# Mutational analysis of a minibinder against ribosomal protein bL9

The target was the large ribosomal subunit protein bL9 from the Terrabacteria group.

Target sequence: MKVILLKDVKKVGKKDEIVDVSDGYATNFLIPRKLAVPYNERTISQLKANQARALAEEKAHKEEALVNKKKLEEKEISFILAIGEKGKAFGAITAKKVEEKIKEEFKINVDRRKFVNFQPLNQLGPTIVEIELFKDVIAKVKVLVKDKE

Starting minibinder sequence: SLEQEIAFAITQIEANAEFMDYALEALENGDEYERKRALKSYKNYSKVYKKWSKILAKLVKELAAQ

Modelled complex:
């Protein structure tokens, strides 16, 4: 019996793959557990429709990410950090503070979970904060840390 | 001051631990692309976490000796 897999199934195949399995395995295990559907004209048509919708959604999300990347890279954001003895800071600019500043200045909600190799900012001067907005779309945000005076 | 150095070390440890947790979440729930990037991120943040954990241990020992 041919089935379309709804999920990766170990030793059987990957999601969206058409596989031929024993009738008993399909009817008693795969289909009842929603791991597969029978292969027919209706199910292959639904598969193609689902794939087309997913592709369109991915393309729309990527386009939005590219627009936001351009906006985020157009201007520098700044923070003030108090500096003590030997140039050591009395604190650090956290990923949360960067996320909040970006929302304030750009009206863009970025996810700090998507920051790339971020360390708290604790030195004066310019730096770059990298944010992965979408797969292969990385915004390089210019950040300036200034002394209070 | 020694207290300022301890506070700074704690900040580094907490920040890197947070990003390690984000990477572990992505390893569990992400697709193949997300898992590959998450593994690299986890290794990088874990390395920095270990560095600051050693620094903090030294600073605490110095504080106790005062």
């Amino acid at each position: 019996m041919k089935v379309i897999l709804l999920k990766d199934v170990k030793k059987v195949g990957k999601k969206d793959e058409i596989v031929d399995v024993s009738d008993g395995y399909a009817t008693n295990f795969l289909i009842p557990r929603k791991l597969a559907v029978p292969y027919n004209e209706r199910t292959i048509s639904q598969l193609k429709a689902n794939q087309a919708r997913a592709l369109a959604e991915e393309k729309a999300h990527k386009e939005e990410a590219l627009v936001n990347k351009k906006k985020l890279e157009e201007k520098e954001i700044s923070f003030i950090l108090a500096i003590g003895e030997k140039g050591k800071a009395f604190g650090a600019i956290t990923a949360k503070k960067v996320e909040e500043k970006i929302k304030e200045e750009f009206k863009i909600n970025v996810d700090r979970r998507k920051f790339v190799n971020f360390q708290p900012l604790n030195q004066l001067g310019p730096t770059i904060v990298e944010i992965e907005l979408f797969k292969d779309v990385i915004a390089k945000v210019k950040v300036l840390v200034k002394d209070k005076e | 001051s020694l207290e300022q150095e301890i506070a700074f070390a704690i900040t580094q440890i907490e920040a890197n631990a947070e990003f390690m947790d984000y990477a572990l979440e992505a390893l569990e729930n992400g697709d193949e692309y997300e898992r590959k990037r998450a593994l690299k991120s986890y290794k990088n943040y874990s390395k920095v976490y270990k560095k600051w954990s050693k620094i903090l241990a030294k600073l605490v020992k110095e504080l106790a000796a005062q």

All structures and affinity outcomes described here were predicted computationally, and none was measured by experiment.

1. The first variant changed Ile13 to Met and Asn16 to Leu in helix 1 of the binder. Ile13 had no stable contact with the target, whereas Asn16 formed a hydrogen bond with target Gln119. The pair was expected to reduce affinity sharply, and the starting design remained the current lead. No reliable binding mode emerged. Leucine cannot replace the amide's hydrogen bond, a plausible cause, although the two mutations were not separated.

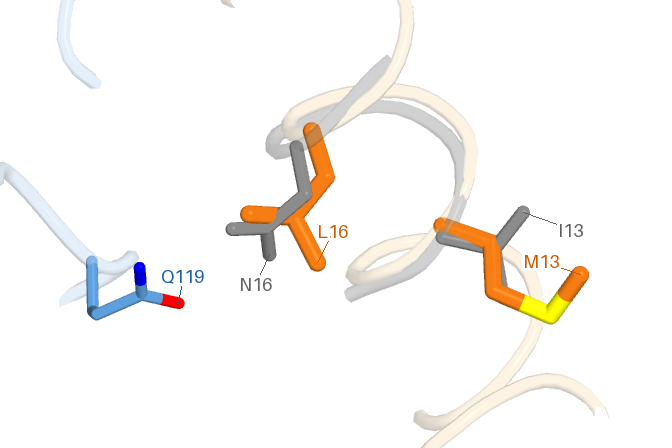
Asn16 to Leu and Ile13 to Met, overlaid on the earlier pose near target Gln119, with old side chains in gray, new ones in orange and target residues in blue. The close-ups each come from a single predicted structure, whose polar contacts are dashed; the text follows the consensus of the predictions, so the two can differ.

2. Binder Phe19, in helix 1, lay against target Ala95, Phe115 and Phe118, and was mutated to Ser. This was expected to reduce affinity, so it was not kept. The model could not place the variant with confidence. Serine is probably too short to reach this largely hydrophobic patch.

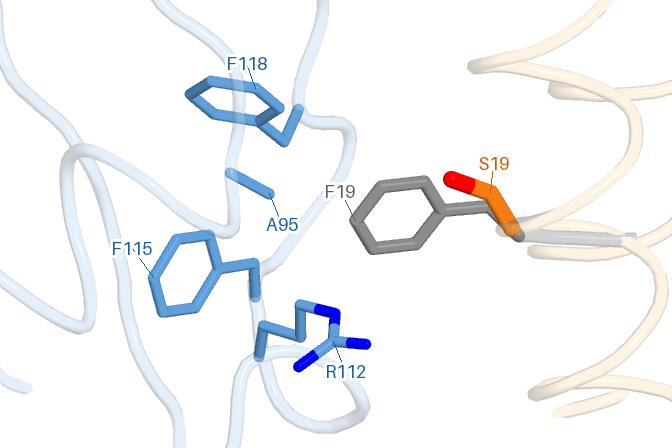
Phe19 to Ser, overlaid on the earlier pose beside target Ala95, Arg112, Phe115 and Phe118.

3. Next, binder Glu5 was changed to Asp and Tyr33 to Arg. Glu5, in helix 1, had no persistent partner. Tyr33, in helix 2, rested against target Glu132 and Lys135 and hydrogen-bonded to Glu132 and the Asp136 backbone. A reduction in affinity was expected, and the current lead stood. The complex was poorly defined. Although arginine might pair with Glu132, it lacks the tyrosine's rigid ring and could be repelled by Lys135.

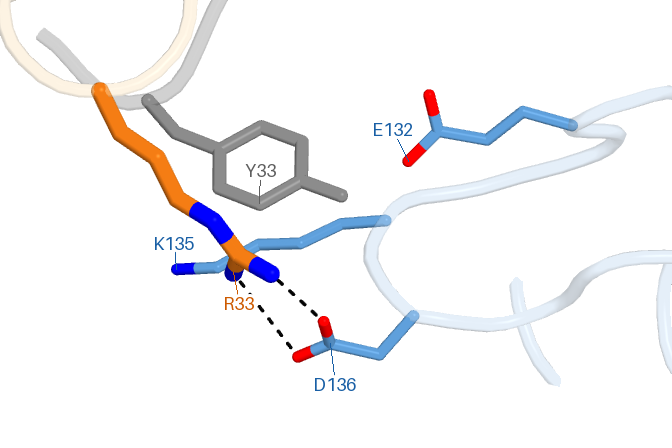
Tyr33 to Arg, with target Glu132, Lys135 and Asp136.

4. Binder Phe19 was changed to Leu at its contact with target Ala95, Phe115 and Phe118. The mutation was expected to reduce affinity greatly and was discarded. With no dependable pose to inspect, the reason was uncertain, but hydrophobicity alone appeared insufficient. A branched leucine may fit this surface less well than a flat ring.

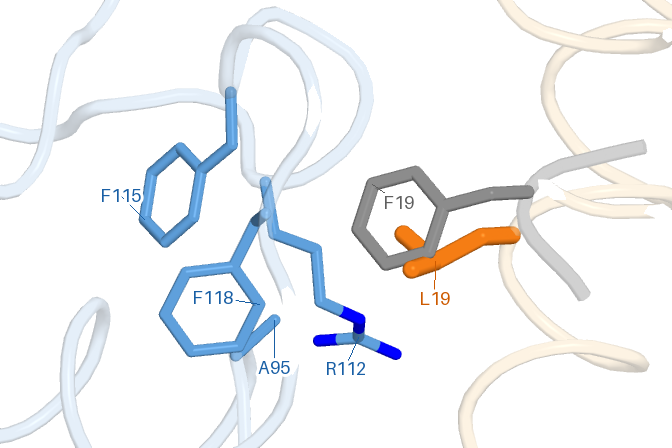
Phe19 to Leu, with target Ala95, Arg112, Phe115 and Phe118.

5. This variant combined Ala7 to Glu, Asn16 to Leu and Tyr33 to Lys. Binder Ala7, in helix 1, made no lasting contact, Asn16 bonded to target Gln119, and Tyr33 engaged target Glu132, Lys135 and Asp136. Together they were expected to reduce affinity, and none was retained. The binder's position became uncertain. Two hydrogen-bonding residues had been replaced at once, and either loss could have been responsible.

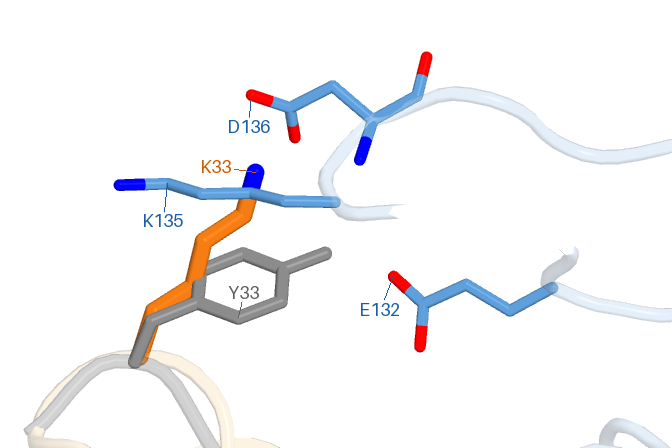
Tyr33 to Lys, overlaid on the earlier pose beside target Glu132, Lys135 and Asp136.

6. Binder Thr11 was mutated to Val and Asn44 to Tyr. Thr11, in helix 1, only grazed target Ala92 and Pro120, while Asn44, in helix 2, hydrogen-bonded to target Asn117. The variant was expected to enhance affinity and became the current lead. Val11 now packed against Pro120, and Tyr44 lay along Asn117 and bonded to its backbone. Valine offers the nonpolar proline ring a methyl in place of a hydroxyl, and tyrosine covers more of the target loop. Either or both may have helped.

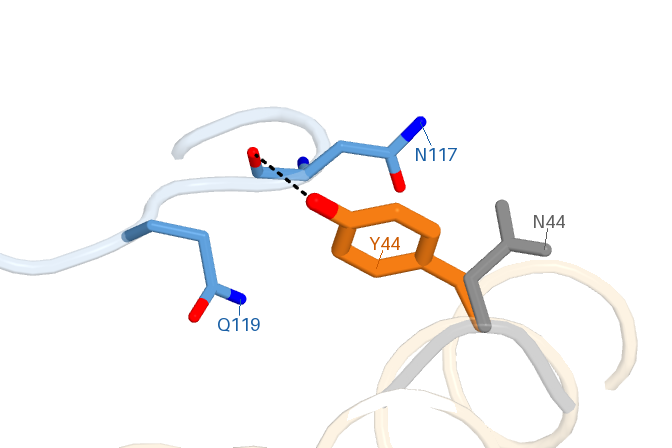
Asn44 to Tyr, with target Asn117 and Gln119.

7. In the current lead, binder Tyr33 hydrogen-bonded to target Glu132 and leaned on Lys135. Changing it to Gln was expected to reduce affinity markedly, and the tyrosine was kept. No convincing complex was obtained. Since glutamine can also donate hydrogen bonds, the result suggested that the ring's reach and packing surface mattered.

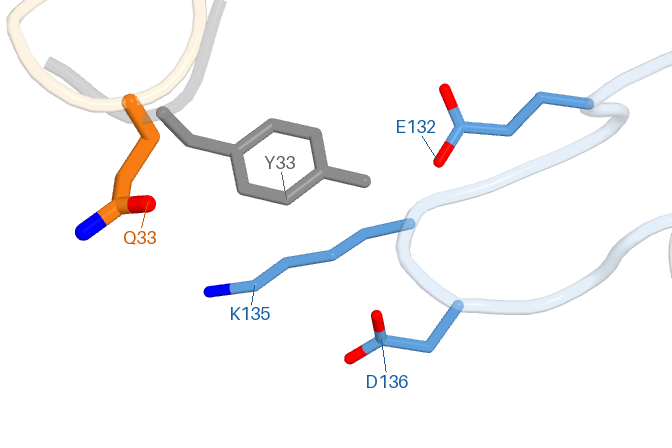
Tyr33 to Gln, overlaid on the earlier pose beside target Glu132, Lys135 and Asp136.

8. Binder Leu63, near the end of helix 2 and without a stable target contact, was changed to Tyr. An enhancement of affinity was expected, making this the current lead. Tyr63 formed no stable contact either, so the interface did not explain the gain.

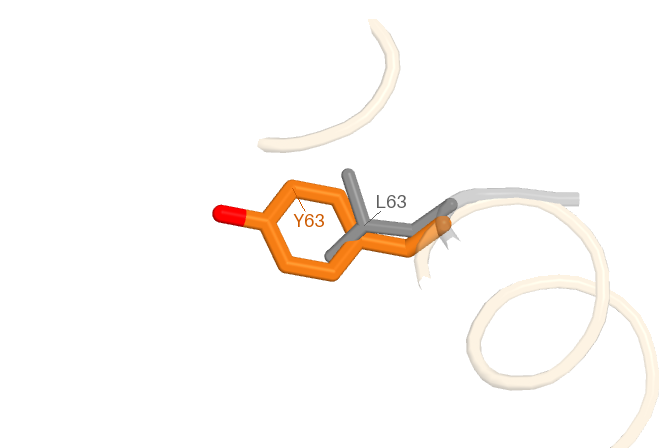
Leu63 to Tyr, with no target residue near enough to draw.

9. The mutations Asn16 to Thr and Arg37 to Met were made together. Binder Asn16 bonded to target Gln119. Arg37, in helix 2, formed a salt bridge with target Glu132 and lay against Lys114, despite their like charges. Affinity was expected to be much reduced, and the variant was set aside. Its pose was unresolved. Methionine would relieve any repulsion from Lys114 but forfeit the salt bridge, while threonine might not reach Gln119.

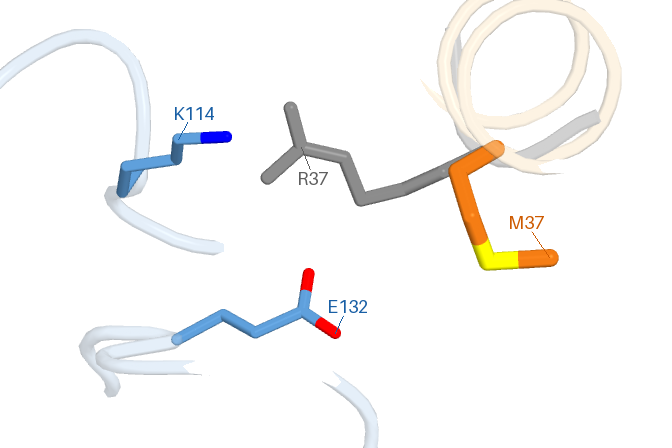
Arg37 to Met, overlaid on the earlier pose beside target Lys114 and Glu132.

10. Binder Gln12, which rested on target Pro120 from helix 1, was mutated to Val. This was expected to reduce affinity substantially, leaving the current lead in place. The model found no trustworthy arrangement. In this sequence, the shorter valine may have given up packing against the proline that nothing else replaced.

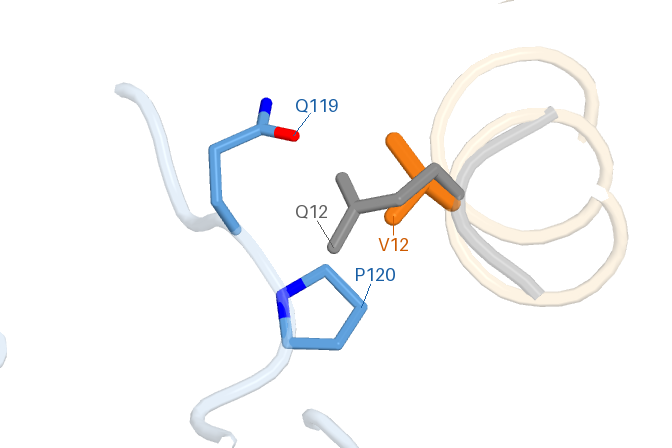
Gln12 to Val, overlaid on the earlier pose beside target Gln119 and Pro120.

11. Two helix 1 residues of the binder were changed, Phe19 to Gln and Tyr22 to Phe. Phe19 contacted target Ala95, Arg112, Phe115 and Phe118, while Tyr22 bonded to Arg112 and lay against Arg113. The combination was expected to enhance affinity and was adopted as the current lead. Gln19 hydrogen-bonded to the Arg112 backbone, Phe22 packed against both arginines, and binder Tyr44 regained a bond to the target Asn117 backbone that had lapsed in the preceding lead. Unlike serine or leucine, glutamine combines length with a polar tip, which may have offset the lost ring. Its contribution could not be separated from that of Phe22.

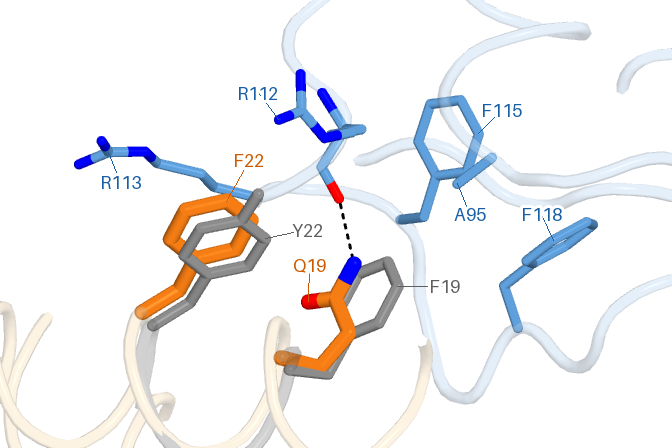
Phe19 to Gln and Tyr22 to Phe, with target Ala95, Arg112, Arg113, Phe115 and Phe118.

12. Binder Ala15, which sat against target Pro120, was changed to Thr, and Gln19, bonded to the target Arg112 backbone, to Glu. A severe reduction in affinity was expected, and neither mutation was carried forward. The binding mode was indeterminate. Threonine may have crowded the proline, and glutamate, though opposite in charge to Arg112, cannot donate a hydrogen bond to a backbone carbonyl.

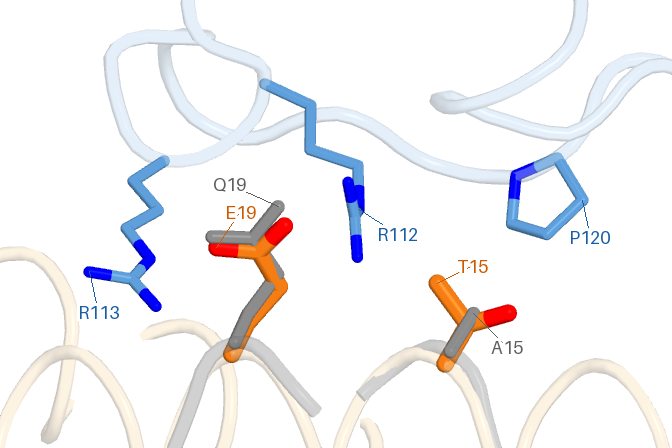
Gln19 to Glu and Ala15 to Thr, with target Arg112, Arg113 and Pro120.

13. This variant changed binder Gln4 to Arg and Phe22 to Thr. Gln4, early in helix 1, lay on target Phe90, and Phe22 covered target Arg112 and Arg113. The pair was expected to reduce affinity strongly and was dropped. The binder could not be docked reliably. Threonine presumably offered the arginines too little surface, and Arg4 may have placed an unfavorable charge near target Lys88.

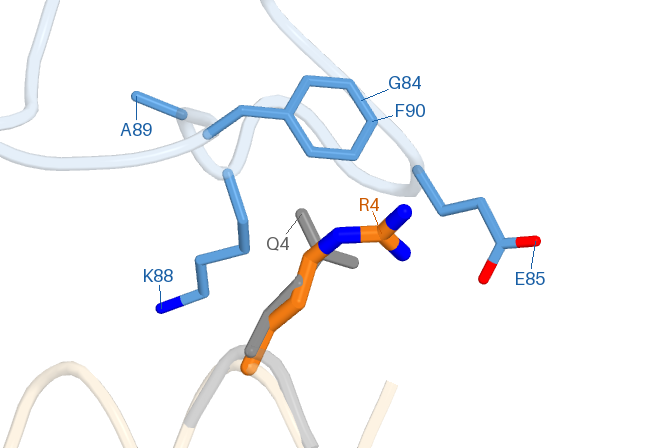
Gln4 to Arg, with target Gly84, Glu85, Lys88, Ala89 and Phe90.

14. Three binder mutations were combined: Gln12 to Val, Gln19 to Phe and Ala38 to Gly. Gln12 packed against target Pro120, Gln19 bonded to the target Arg112 backbone, and Ala38, in helix 2, had no steady partner. The variant was expected to enhance affinity, and it took over as the current lead. Phe19 again contacted Ala95, Arg112, Phe115 and Phe118. Val12 merely brushed Gln119 and Pro120, Gly38 made no stable contact, and binder Phe8 gained packing against Pro120. The restored ring may have helped, and Phe8 may have compensated for the shorter Val12, but no single mutation could be credited. The contrast with variant 10 suggested that the effect of Val12 depended on the surrounding sequence.

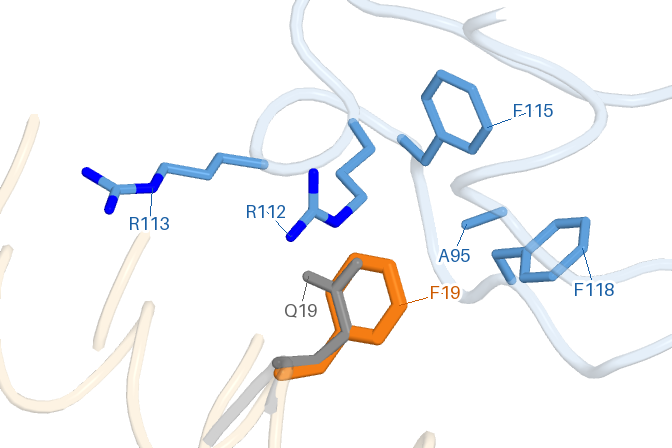
Gln19 to Phe, with target Ala95, Arg112, Arg113, Phe115 and Phe118.

15. Binder Tyr44 lay against target Asn117 and hydrogen-bonded to its backbone and to Gln119. Mutating it to Phe was expected to leave affinity essentially unchanged, and the current lead was retained. Phe44 kept the packing against Asn117 but lost both bonds, which implied that the ring mattered more than the hydroxyl.

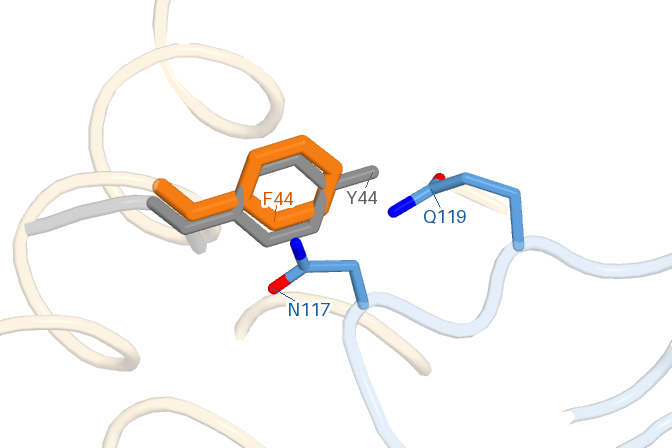
Tyr44 to Phe, with target Asn117 and Gln119.

16. Binder Glu18 was changed to Lys, together with Tyr33 to Gln. Glu18, in helix 1, formed a salt bridge with target Arg112, and Tyr33 engaged target Glu132 and Lys135. Affinity was expected to be heavily reduced, so the variant was rejected. No well-defined complex formed in the model. Lys18 would turn an attraction into a repulsion, but Gln33 had been damaging on its own and might have accounted for the result.

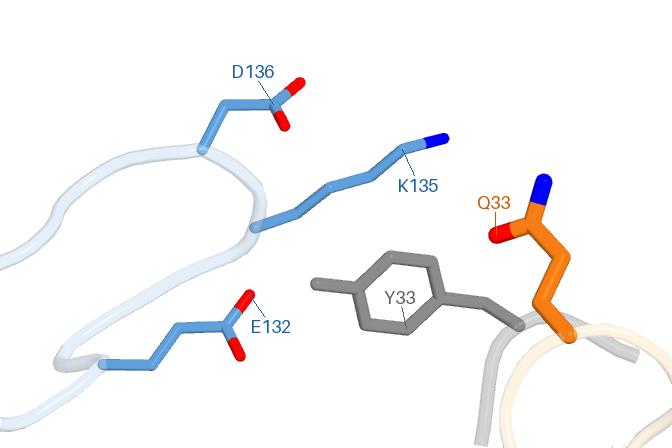
Tyr33 to Gln, overlaid on the earlier pose beside target Glu132, Lys135 and Asp136.

17. Binder Gln4, which packed against target Phe90, was mutated to Thr. This was expected to reduce affinity by a wide margin and was not adopted. The binder shifted on the target, and Thr4 had no stable contact. Threonine was probably too short to reach the aromatic ring, a contact that may help hold this end of helix 1 in place.

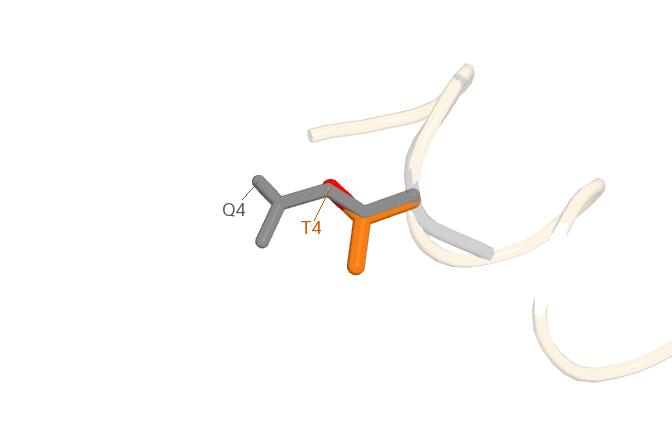
Gln4 to Thr, with the old binder overlaid on the new pose and no target residue near enough to draw.

18. The binder mutations Phe8 to Glu, Glu18 to Gln and Arg37 to Asn were introduced together. Phe8 contacted target Ala92, Pro120 and Asn122, and Glu18 paired with target Arg112. Arg37 formed a salt bridge with target Glu132, lay against Lys114 and bonded to the backbone of Arg113 and Lys114. A large reduction in affinity was expected, and the current lead was unchanged. The pose could not be established. Losing two salt bridges and putting a charge on a mostly nonpolar patch were all plausible causes.

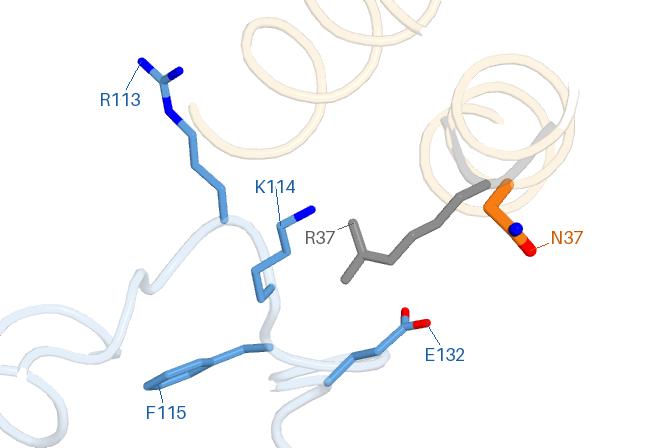
Arg37 to Asn, overlaid on the earlier pose beside target Arg113, Lys114, Phe115 and Glu132.

The best design overall was variant 14, which had a confidently modelled interface and was expected to enhance affinity greatly over the starting design. It carried Thr11 to Val, Gln12 to Val, Tyr22 to Phe, Ala38 to Gly, Asn44 to Tyr and Leu63 to Tyr.

Final sequence: SLEQEIAFAIVVIEANAEFMDFALEALENGDEYERKRGLKSYKYYSKVYKKWSKILAKLVKEYAAQ

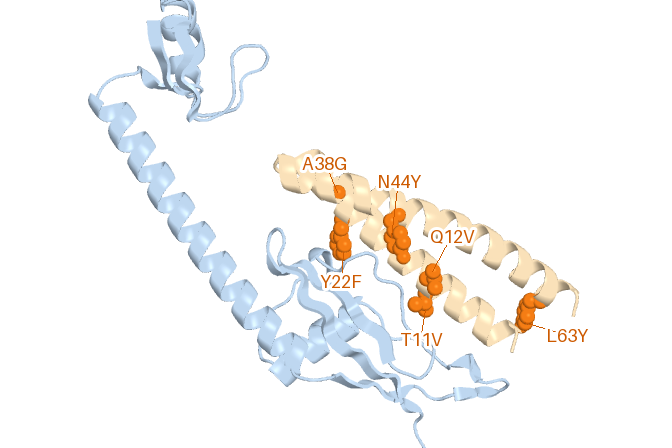
The final complex, with the target in pale blue, the binder in pale orange and side chains that differ from the start as orange spheres.

On helix 1 of the binder, the predictions favored Gln4 against target Phe90, with nonpolar Phe8, Val11 and a small Ala15 around target Pro120. Position 19 suited phenylalanine against target Ala95, Phe115 and Phe118, although glutamine was accommodated alongside Phe22. Binder Asn16 supplied a hydrogen bond to target Gln119, while an aromatic ring at 22 and glutamates at 18 and 25 met target Arg112 and Arg113. On helix 2, the predictions favored Tyr33 and a long, positive Arg37 at target Glu132, and either tyrosine or phenylalanine at 44 against target Asn117. Binder Tyr45 bonded to the backbone of target Asn117 and Phe118, but like Glu25 it was never varied.

The single mutations argued against threonine at binder position 4, serine or leucine at 19 and glutamine at 33, and for caution with valine at 12. Replacing binder Phe8, Ala15, Asn16, Glu18 or Arg37, or removing the ring at 22, was disfavored only in combination with other mutations, so those preferences were less certain. Overall, the predictions favored covering the target's loops and long charged side chains with aromatic rings while preserving the salt bridges to its Arg112, Arg113 and Glu132.